# Reading a nanobody interface with a histidine kinase

The target is a histidine kinase, or possibly one domain of it: MNTATMERPLAAVATGEAAASRSLDLQFSTAHEMHEGLDKAVATLIETAKASACGILVTRLHPGRFQVAVDESVPFGETYESIAA

The starting binder is a nanobody (VHH): EVKLVESGGGLVQPGGSLRLSCAASGFTFSYKNMGWYRQTPGKQRDLVADIFVGGFTRYGDSVKGRFTISRDNTKNTVYLQMNSLKPEDTAVYYCAARSFVSSFGAYWGQGTQVTVSS

Here is the predicted structure of the unmutated complex.
């Protein structure tokens, strides 16, 4: 009996590449664009967050500039917000 | 301009049914979490039901099994089917649109009265 418990090596899972493709860097000019754009960004990542069993982090980098990312420290089904230093 | 317009409220006997509708405009409906809340005088608004982007639903404990939330993204409309209504369901029902980004707050409709009385 083959006791291999993994269908692919952990290193073969594109964990770094999947993590990189699991974020968006966005810039907005107006509050309306920001609200619509951030809502769209979260919606775009929801299926990826479900697949990873974790949540989404919205980080304000600068006024009008945001990163939206699937983040393993955020509980599944939640979206956290932060301000980068 | 964001608008949420509720309809379908009214007077109904215990055990009856009502279907509430909320027509939305001024934002991209398919990206918003939608919900129904209710309020009686002197109390805080209570969650009745949420339907999230991605299809998850959440219900208040007192309405589970009796109420069903649904949405039609092609009509920008969220619905609340209320069955087996009880006098304690009497309240003003509010439609809400919420971002996953909680700091943006929520948009609220003006409310529709539901009265369950013999």

The site spans helix, strand and loop. The nanobody's CDR1 lies against the target's helical residues Glu36, Asp39, Lys40 and Ala43, while CDR2 reaches Ala43, Ile46, Lys50 and the loop residue Phe76. CDR3 covers helical positions between Met34 and Ile46, along with Thr79 and Glu81 on a strand.

All structures and outcomes here are computed, and none has been measured. Residues are numbered sequentially along each chain, not by an antibody scheme. Each mutant is made from and compared with the template, the best design so far.

## Mutant 1

Problem: The binder's Ser103, in CDR3, hydrogen-bonds to target Glu81 through both backbone and side chain. What does Ser103→Asn do?

Solution: Predicted affinity falls, and Ser103 stays. The mutant cannot be placed reliably on the target. Asparagine can also donate hydrogen bonds, but its greater length may not suit the spacing to Glu81.

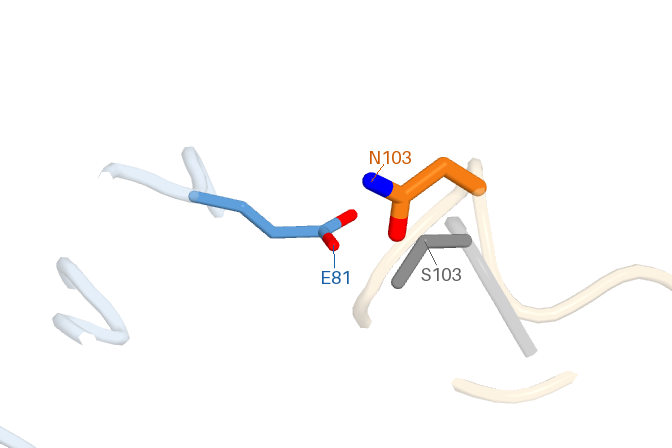
Ser103→Asn beside target Glu81, laid onto the template's pose, with the old side chain gray, the new one orange and the target residue blue. Dashes in these pictures mark polar contacts in a single prediction; the text counts only contacts that most of the models share.

## Mutant 2

Problem: Tyr107, in the binder's CDR3, has no consistent contact with the target. Does Tyr107→Asn matter?

Solution: Computed binding is about the same, so the template stands. Asn107 makes no lasting contact either, which probably explains the tolerance. Elsewhere, binder Phe100 gains a backbone hydrogen bond to target Asp39 and loses contact with Thr79.

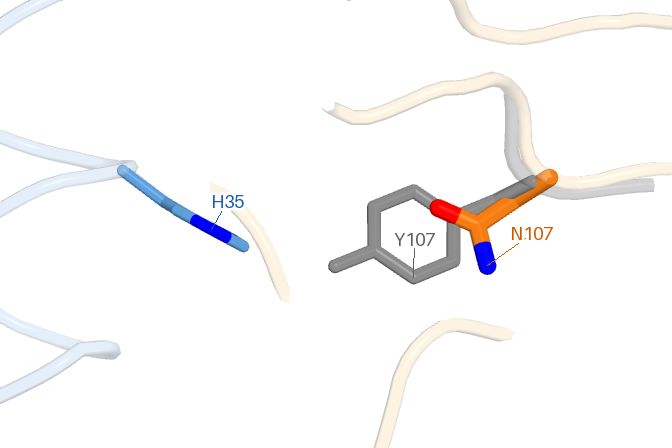
Tyr107→Asn with target His35.

## Mutant 3

Problem: In CDR3, Ser99 hydrogen-bonds to target Asp39, and Phe104 rests against target Met34, His35 and Leu38. How does Ser99→Asn/Phe104→Tyr fare?

Solution: This mutant is expected to be a weaker binder and is set aside. Its bound arrangement is uncertain. The longer amide could disturb the bond to Asp39, or the added hydroxyl could sit poorly on a largely nonpolar patch.

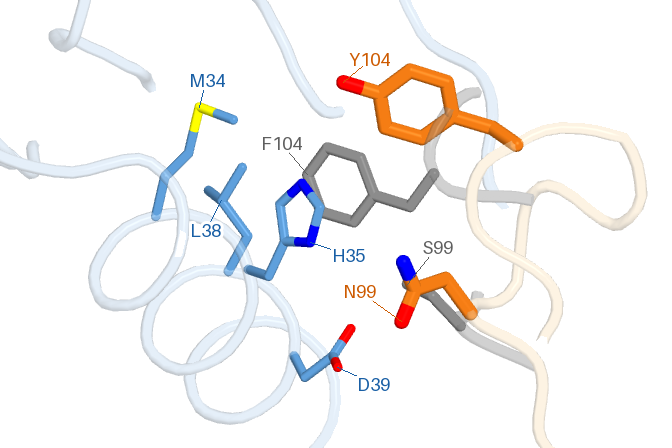
Ser99→Asn/Phe104→Tyr laid onto the template's pose, with target Met34, His35, Leu38 and Asp39.

## Mutant 4

Problem: Phe27 in CDR1 only grazes target Glu36, whereas binder Phe104 covers the Met34, His35 and Leu38 patch. What follows from Phe27→His/Phe104→Ile?

Solution: Computed binding goes down, and neither replacement is kept. No dependable complex emerges to show why. Isoleucine branches close to the backbone and may fit the patch badly, or histidine may unsettle CDR1.

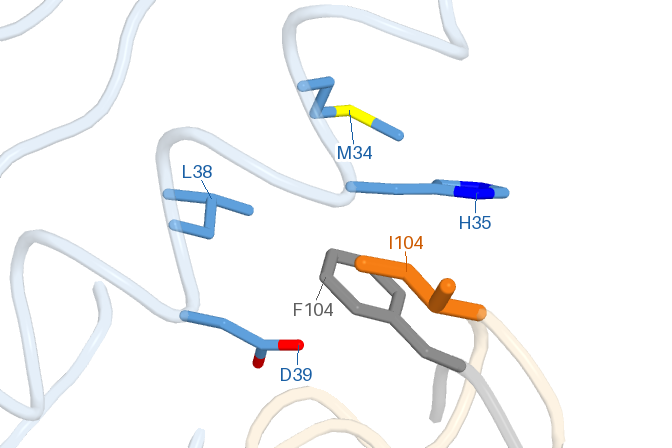
Phe104→Ile with target Met34, His35, Leu38 and Asp39.

## Mutant 5

Problem: Thr28 in CDR1 hydrogen-bonds to target Glu36, and Phe100 in CDR3 lies against target Val42, Ile46 and Thr79. What is the effect of Thr28→Ser/Phe100→Tyr?

Solution: The pair is predicted to weaken binding and is dropped. The new contacts are unresolved. A hydroxyl near Val42 and Ile46 could be costly to bury, though the loss of threonine's methyl group may also contribute.

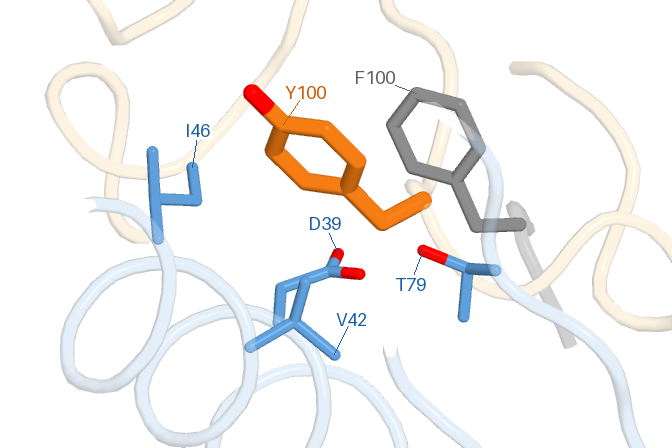
Phe100→Tyr with target Asp39, Val42, Ile46 and Thr79.

## Mutant 6

Problem: Lys32 in CDR1 forms a salt bridge with target Asp39. What happens with Lys32→His?

Solution: Predicted affinity falls, so lysine remains. The mutant has no well-defined position on the target. Histidine is shorter and mostly uncharged at neutral pH, so it probably cannot maintain the salt bridge.

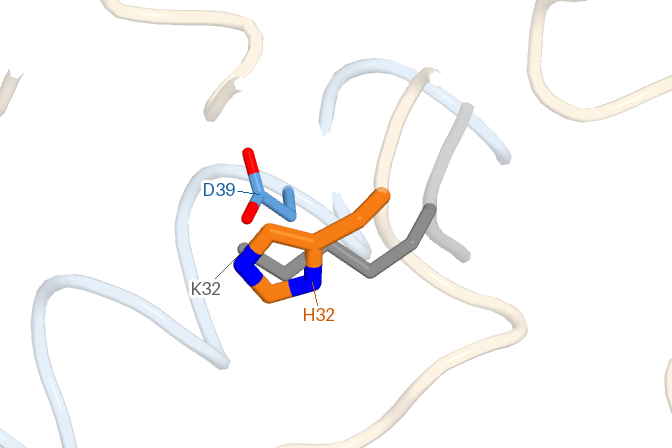
Lys32→His with target Asp39.

## Mutant 7

Problem: Gly54 in CDR2 makes a backbone hydrogen bond to target Lys50, while Phe104 in CDR3 contacts target Met34, His35 and Leu38. How does Gly54→Leu/Phe104→Glu compare?

Solution: It is expected to be a weaker binder, and the template is unchanged. No trustworthy placement is found. Leucine may crowd CDR2 against the helix, and glutamate may bring an unwelcome charge to the patch around Leu38.

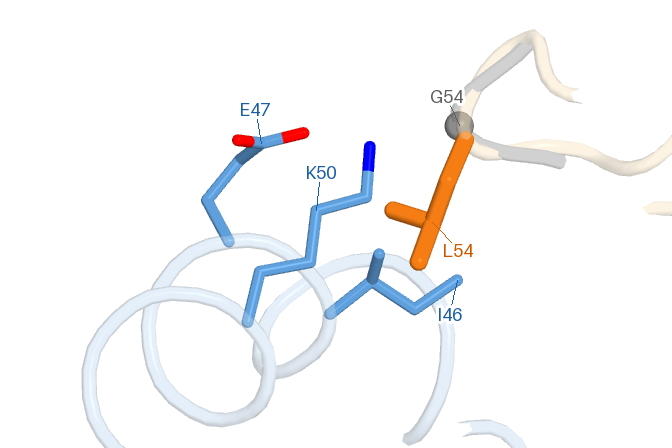
Gly54→Leu laid onto the template's pose, with target Ile46, Glu47 and Lys50.

## Mutant 8

Problem: In CDR1, Thr28 hydrogen-bonds to target Glu36, and Tyr31 lies across target Asp39, Lys40 and Ala43. What comes of adding charges with Thr28→Lys/Tyr31→Asp?

Solution: Computed binding goes down, and the pair is discarded. The complex is too uncertain to reveal any new charge pairing. Aspartate plausibly covers less of the helix than the ring does and may be repelled by Asp39, but lysine's share is unknown.

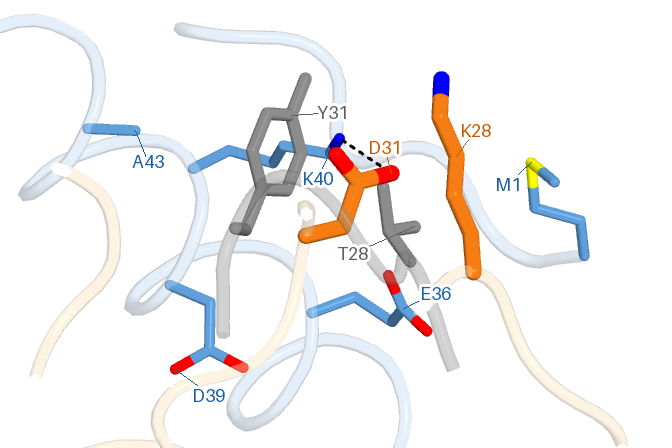
Thr28→Lys/Tyr31→Asp with target Met1, Glu36, Asp39, Lys40 and Ala43.

## Mutant 9

Problem: Binder Thr28 hydrogen-bonds to target Glu36, and Ser102 in CDR3 bonds to target Glu81 through backbone and side chain. What does Thr28→Leu/Ser102→Arg do?

Solution: Predicted affinity rises, and this mutant becomes the template. Leu28 leans on Glu36 and makes a backbone hydrogen bond to it, while Arg102 retains the backbone bond to Glu81. Binder Lys32 adds a salt bridge to Glu36, and binder Phe100 gains packing and a backbone bond with target Asp39. Leucine's larger surface or arginine's charge near an acidic strand could each account for the gain.

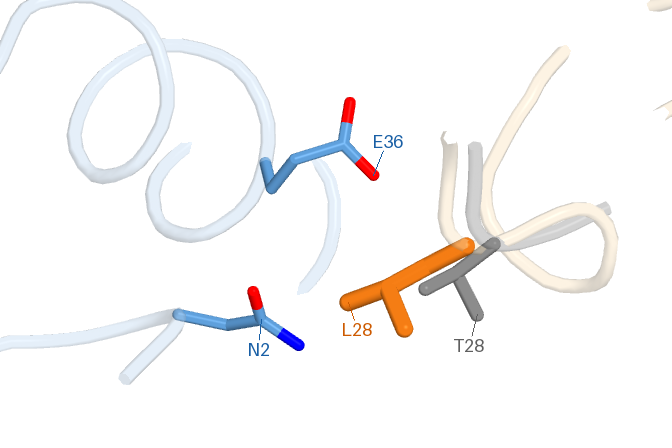
Thr28→Leu with target Asn2 and Glu36.

## Mutant 10

Problem: Binder Tyr31 covers target Asp39, Lys40 and Ala43, and binder Tyr107 now brushes target His35. How does Tyr31→Asn/Tyr107→Phe fare?

Solution: Computed binding goes down sharply, so both tyrosines stay. No reliable bound structure results. Losing the ring at 31 seems the likelier cause, given how little position 107 touches, although this pair does not separate the effects.

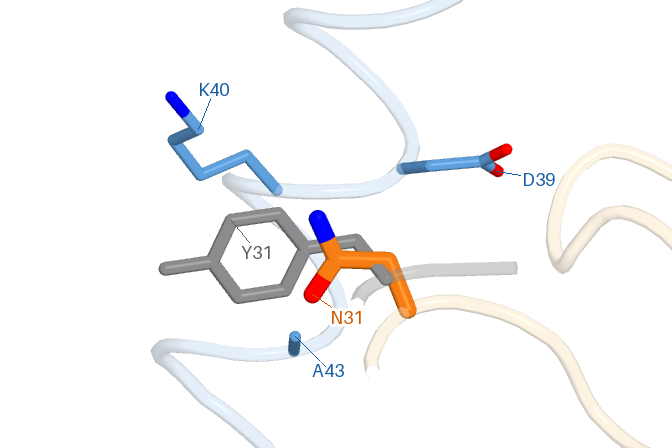
Tyr31→Asn with target Asp39, Lys40 and Ala43.

## Mutant 11

Problem: Phe104 in CDR3 sits against target Met34, His35 and Leu38. What is the effect of Phe104→Leu alone?

Solution: It is predicted to strengthen binding and joins the template. Leu104 touches His35 and Leu38 but not Met34. The recently gained contacts of binder Lys32 with target Glu36, and of binder Phe100 with target Asp39, disappear. The contacts therefore do not explain the improvement, though a smaller, flexible hydrophobic side chain may settle more easily against the helix.

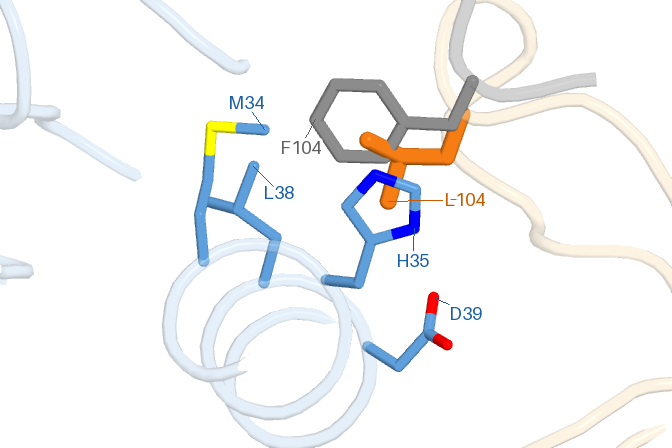
Phe104→Leu with target Met34, His35, Leu38 and Asp39.

## Mutant 12

Problem: Tyr31 in CDR1 contacts the target's acidic Asp39, basic Lys40 and small Ala43. Which way does Tyr31→Glu move binding?

Solution: Predicted affinity falls steeply, and tyrosine is retained. The mutant's placement is uncertain, but here the loss belongs to position 31 alone. Any attraction to Lys40 apparently cannot make up for removing the ring and putting a negative charge near Asp39.

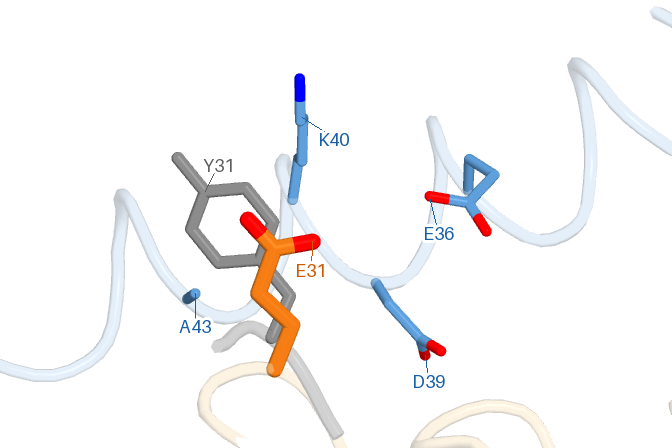
Tyr31→Glu with target Glu36, Asp39, Lys40 and Ala43.

## Mutant 13

Problem: Binder Tyr31 spans target Asp39, Lys40 and Ala43, and Val101 in CDR3 rests on target Glu81. What follows from Tyr31→Asn/Val101→Leu?

Solution: The mutant is expected to be a weaker binder and is not carried forward. Asn31 keeps Asp39 and Lys40 but loses Ala43, while Leu101 adds target Leu38 and Val58. Binder Lys32 regains its bridge to Glu36, and binder Phe100 its contacts with Asp39. The missing tyrosine ring may outweigh these additions, though leucine's own effect is not isolated.

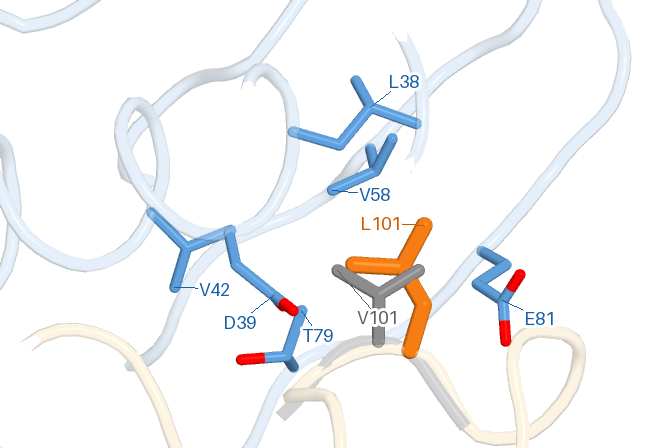
Val101→Leu with target Leu38, Asp39, Val42, Val58, Thr79 and Glu81.

## Mutant 14

Problem: Val53 in CDR2 nestles against target Ala43 and Ile46, and Arg102 in CDR3 has a backbone hydrogen bond to target Glu81. What happens with Val53→Ile/Arg102→His?

Solution: The pair is predicted to weaken binding greatly, so the template holds. Both positions keep their partners, but the nanobody shifts on the target. Binder Lys32 loses its packing against target Asp39, while binder Phe100 gains packing and a backbone bond there. Isoleucine's extra bulk may force the shift, or losing arginine's charge may reduce attraction to the acidic strand.

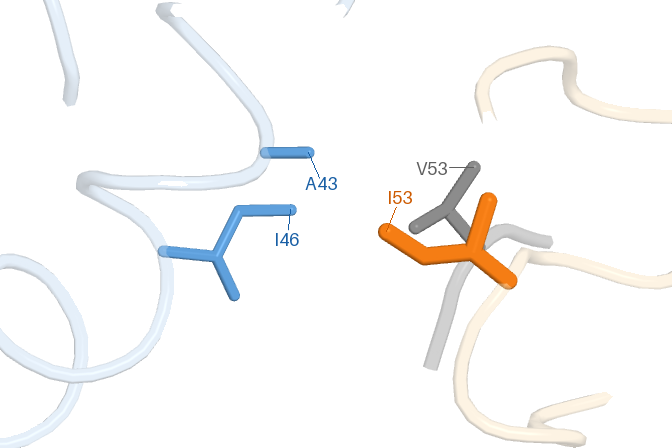
Val53→Ile with target Ala43 and Ile46, the template laid onto the mutant's pose.

## Mutant 15

Problem: Phe52 in CDR2 has no persistent target contact, and Phe100 in CDR3 lies on target Val42 and Ile46. How does Phe52→Arg/Phe100→Pro compare?

Solution: Computed binding goes up, and both replacements enter the template. Arg52 hydrogen-bonds to the backbone of target Gly77, and Pro100 keeps only Val42. Binder Gly54 regains its backbone bond to target Lys50, and binder Phe56 and Val101 reach target Gly77 and Val58 respectively, though binder Lys32 loses packing against Asp39. Arginine may anchor CDR2 while proline stiffens CDR3, but neither can be credited alone.

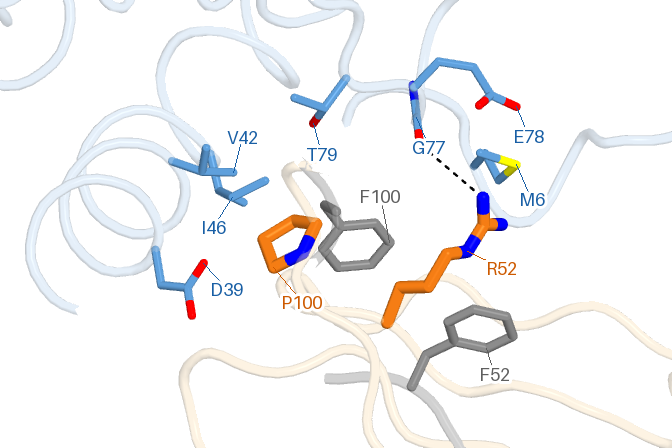
Phe52→Arg/Phe100→Pro with target Met6, Asp39, Val42, Ile46, Gly77, Glu78 and Thr79.

## Mutant 16

Problem: Gly54 in CDR2 meets target Lys50 through a backbone hydrogen bond. What does Gly54→Glu do beside that positive charge?

Solution: Predicted affinity falls, and glycine stays. Glu54 preserves the backbone bond and touches target Ile46, but forms no salt bridge. Binder Val53, Phe56 and Val101 lose contact with target Ala43, Lys50 and Val58 respectively, suggesting that a side chain here disturbs the surrounding fit.

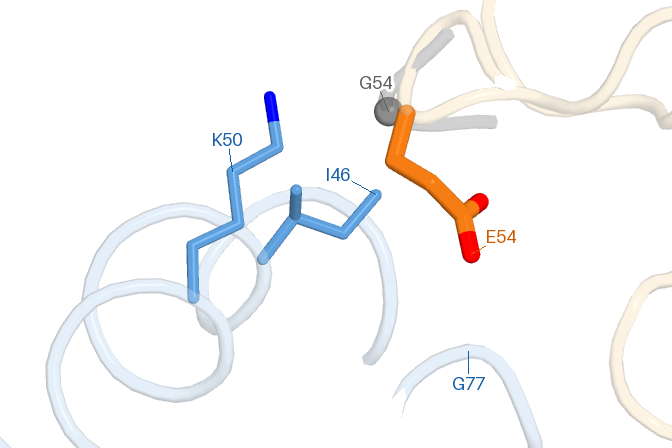
Gly54→Glu with target Ile46, Lys50 and Gly77.

## Mutant 17

Problem: Pro100 in CDR3 sits against target Val42. What is the effect of Pro100→Gly?

Solution: The mutant is expected to be a much weaker binder, so proline remains. Gly100 merely skims target Asp39 and Thr79, although binder Leu28 gains contact with target Lys40. Glycine probably costs both the nonpolar cover over Val42 and some of the loop's rigidity.

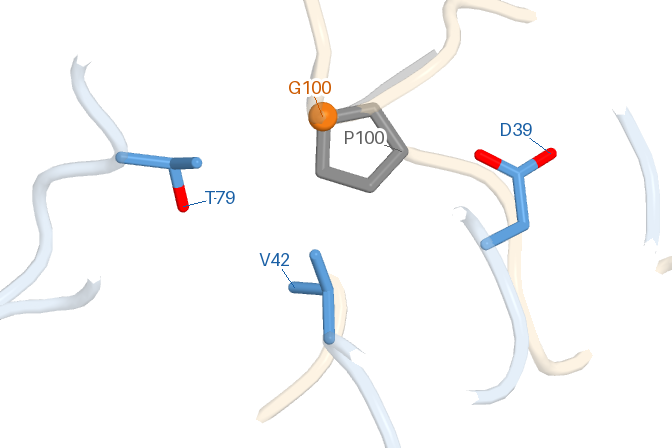
Pro100→Gly with target Asp39, Val42 and Thr79.

## Mutant 18

Problem: Leu28 in CDR1 leans on target Glu36, and Phe56 in CDR2 contacts target Lys50, Phe76 and Gly77. How does Leu28→Tyr/Phe56→Ala fare?

Solution: Computed binding goes down, and neither replacement is adopted. Tyr28 still rests on Glu36, but Ala56 has no stable contact, and binder Val101 loses target Val58. Removing the ring from the target's loop is the more likely cause, though tyrosine may contribute.

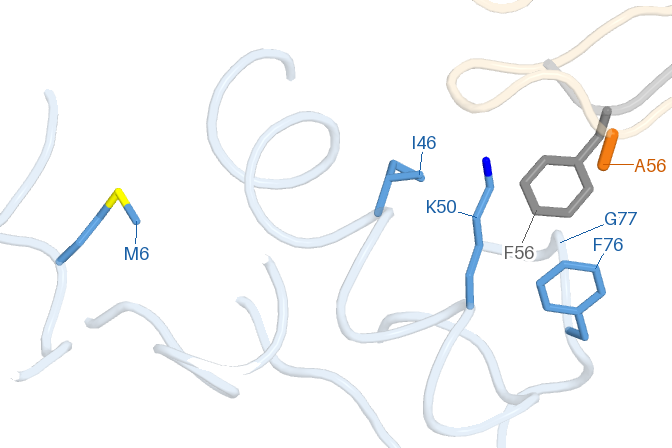
Phe56→Ala with target Met6, Ile46, Lys50, Phe76 and Gly77.

## Mutant 19

Problem: In CDR3, Ser99 hydrogen-bonds to target Asp39, and Leu104 touches target His35 and Leu38. What follows from Ser99→Asn/Leu104→Phe?

Solution: Predicted affinity falls sharply, leaving the template as it is. The contacts cannot be assigned reliably. Phenylalanine undoes the favorable replacement of mutant 11, and asparagine, also present in mutant 3, may be too long for the space beside Asp39.

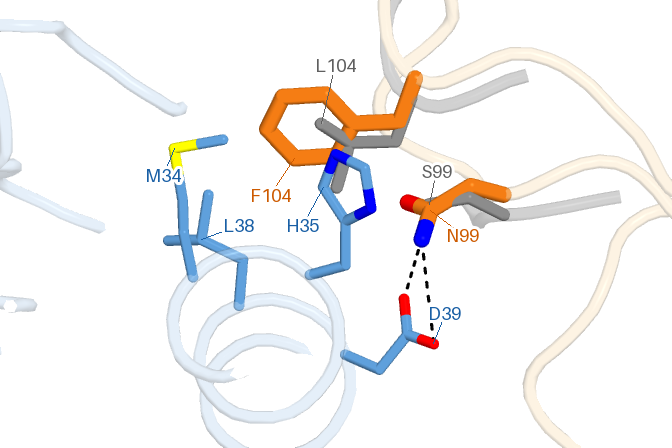
Ser99→Asn/Leu104→Phe with target Met34, His35, Leu38 and Asp39.

## What this target wants from a binder

The best design is mutant 15, which carries Thr28→Leu/Phe52→Arg/Phe100→Pro/Ser102→Arg/Phe104→Leu. It is expected to be a much stronger binder than the start, and its interface is modelled with confidence.

Its sequence is: EVKLVESGGGLVQPGGSLRLSCAASGFLFSYKNMGWYRQTPGKQRDLVADIRVGGFTRYGDSVKGRFTISRDNTKNTVYLQMNSLKPEDTAVYYCAARSPVRSLGAYWGQGTQVTVSS

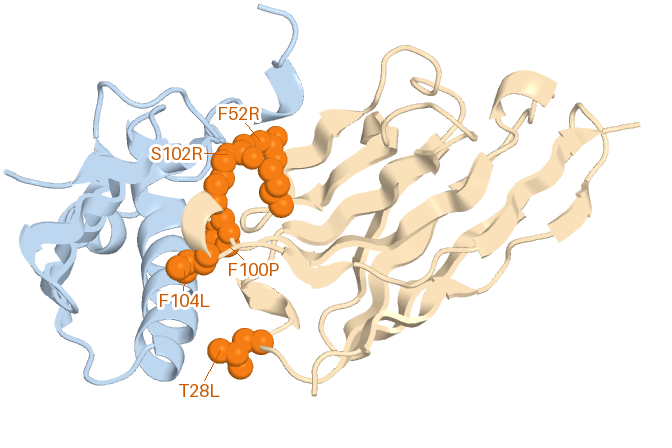
The whole final complex, with the target pale blue, the binder pale orange and the side chains that differ from the start as orange spheres.

Along the target's helix, the predictions favor tyrosine at binder position 31, lying over Asp39, Lys40 and Ala43. Target Asp39 also takes a salt bridge from Lys32 and a hydrogen bond from the small Ser99. Moderately sized nonpolar binder residues surround these: Leu28 on Glu36, Val53 on Ala43 and Ile46, Pro100 on Val42, and Leu104 on His35 and Leu38.

At the target's loop and strands, the favored design combines backbone bonding, packing and positive charge. Binder Arg52 bonds to the backbone of Gly77, Gly54 bonds to the nearby helical Lys50, and the ring of Phe56 spans Lys50, Phe76 and Gly77. In CDR3, Val101 contacts target Leu38, Val58 and Glu81. Binder Arg102 and Ser103 hydrogen-bond to Glu81, and in the final model Arg102 also forms a salt bridge with target Glu78.

The predictions argue most directly against glutamate at binder position 31 or 54, histidine at 32, glycine at 100 and asparagine at 103, and they prefer leucine to phenylalanine at 104. Paired replacements suggest, less firmly, avoiding larger side chains at 53 and 99 and keeping both the ring at 56 and the charge at 102.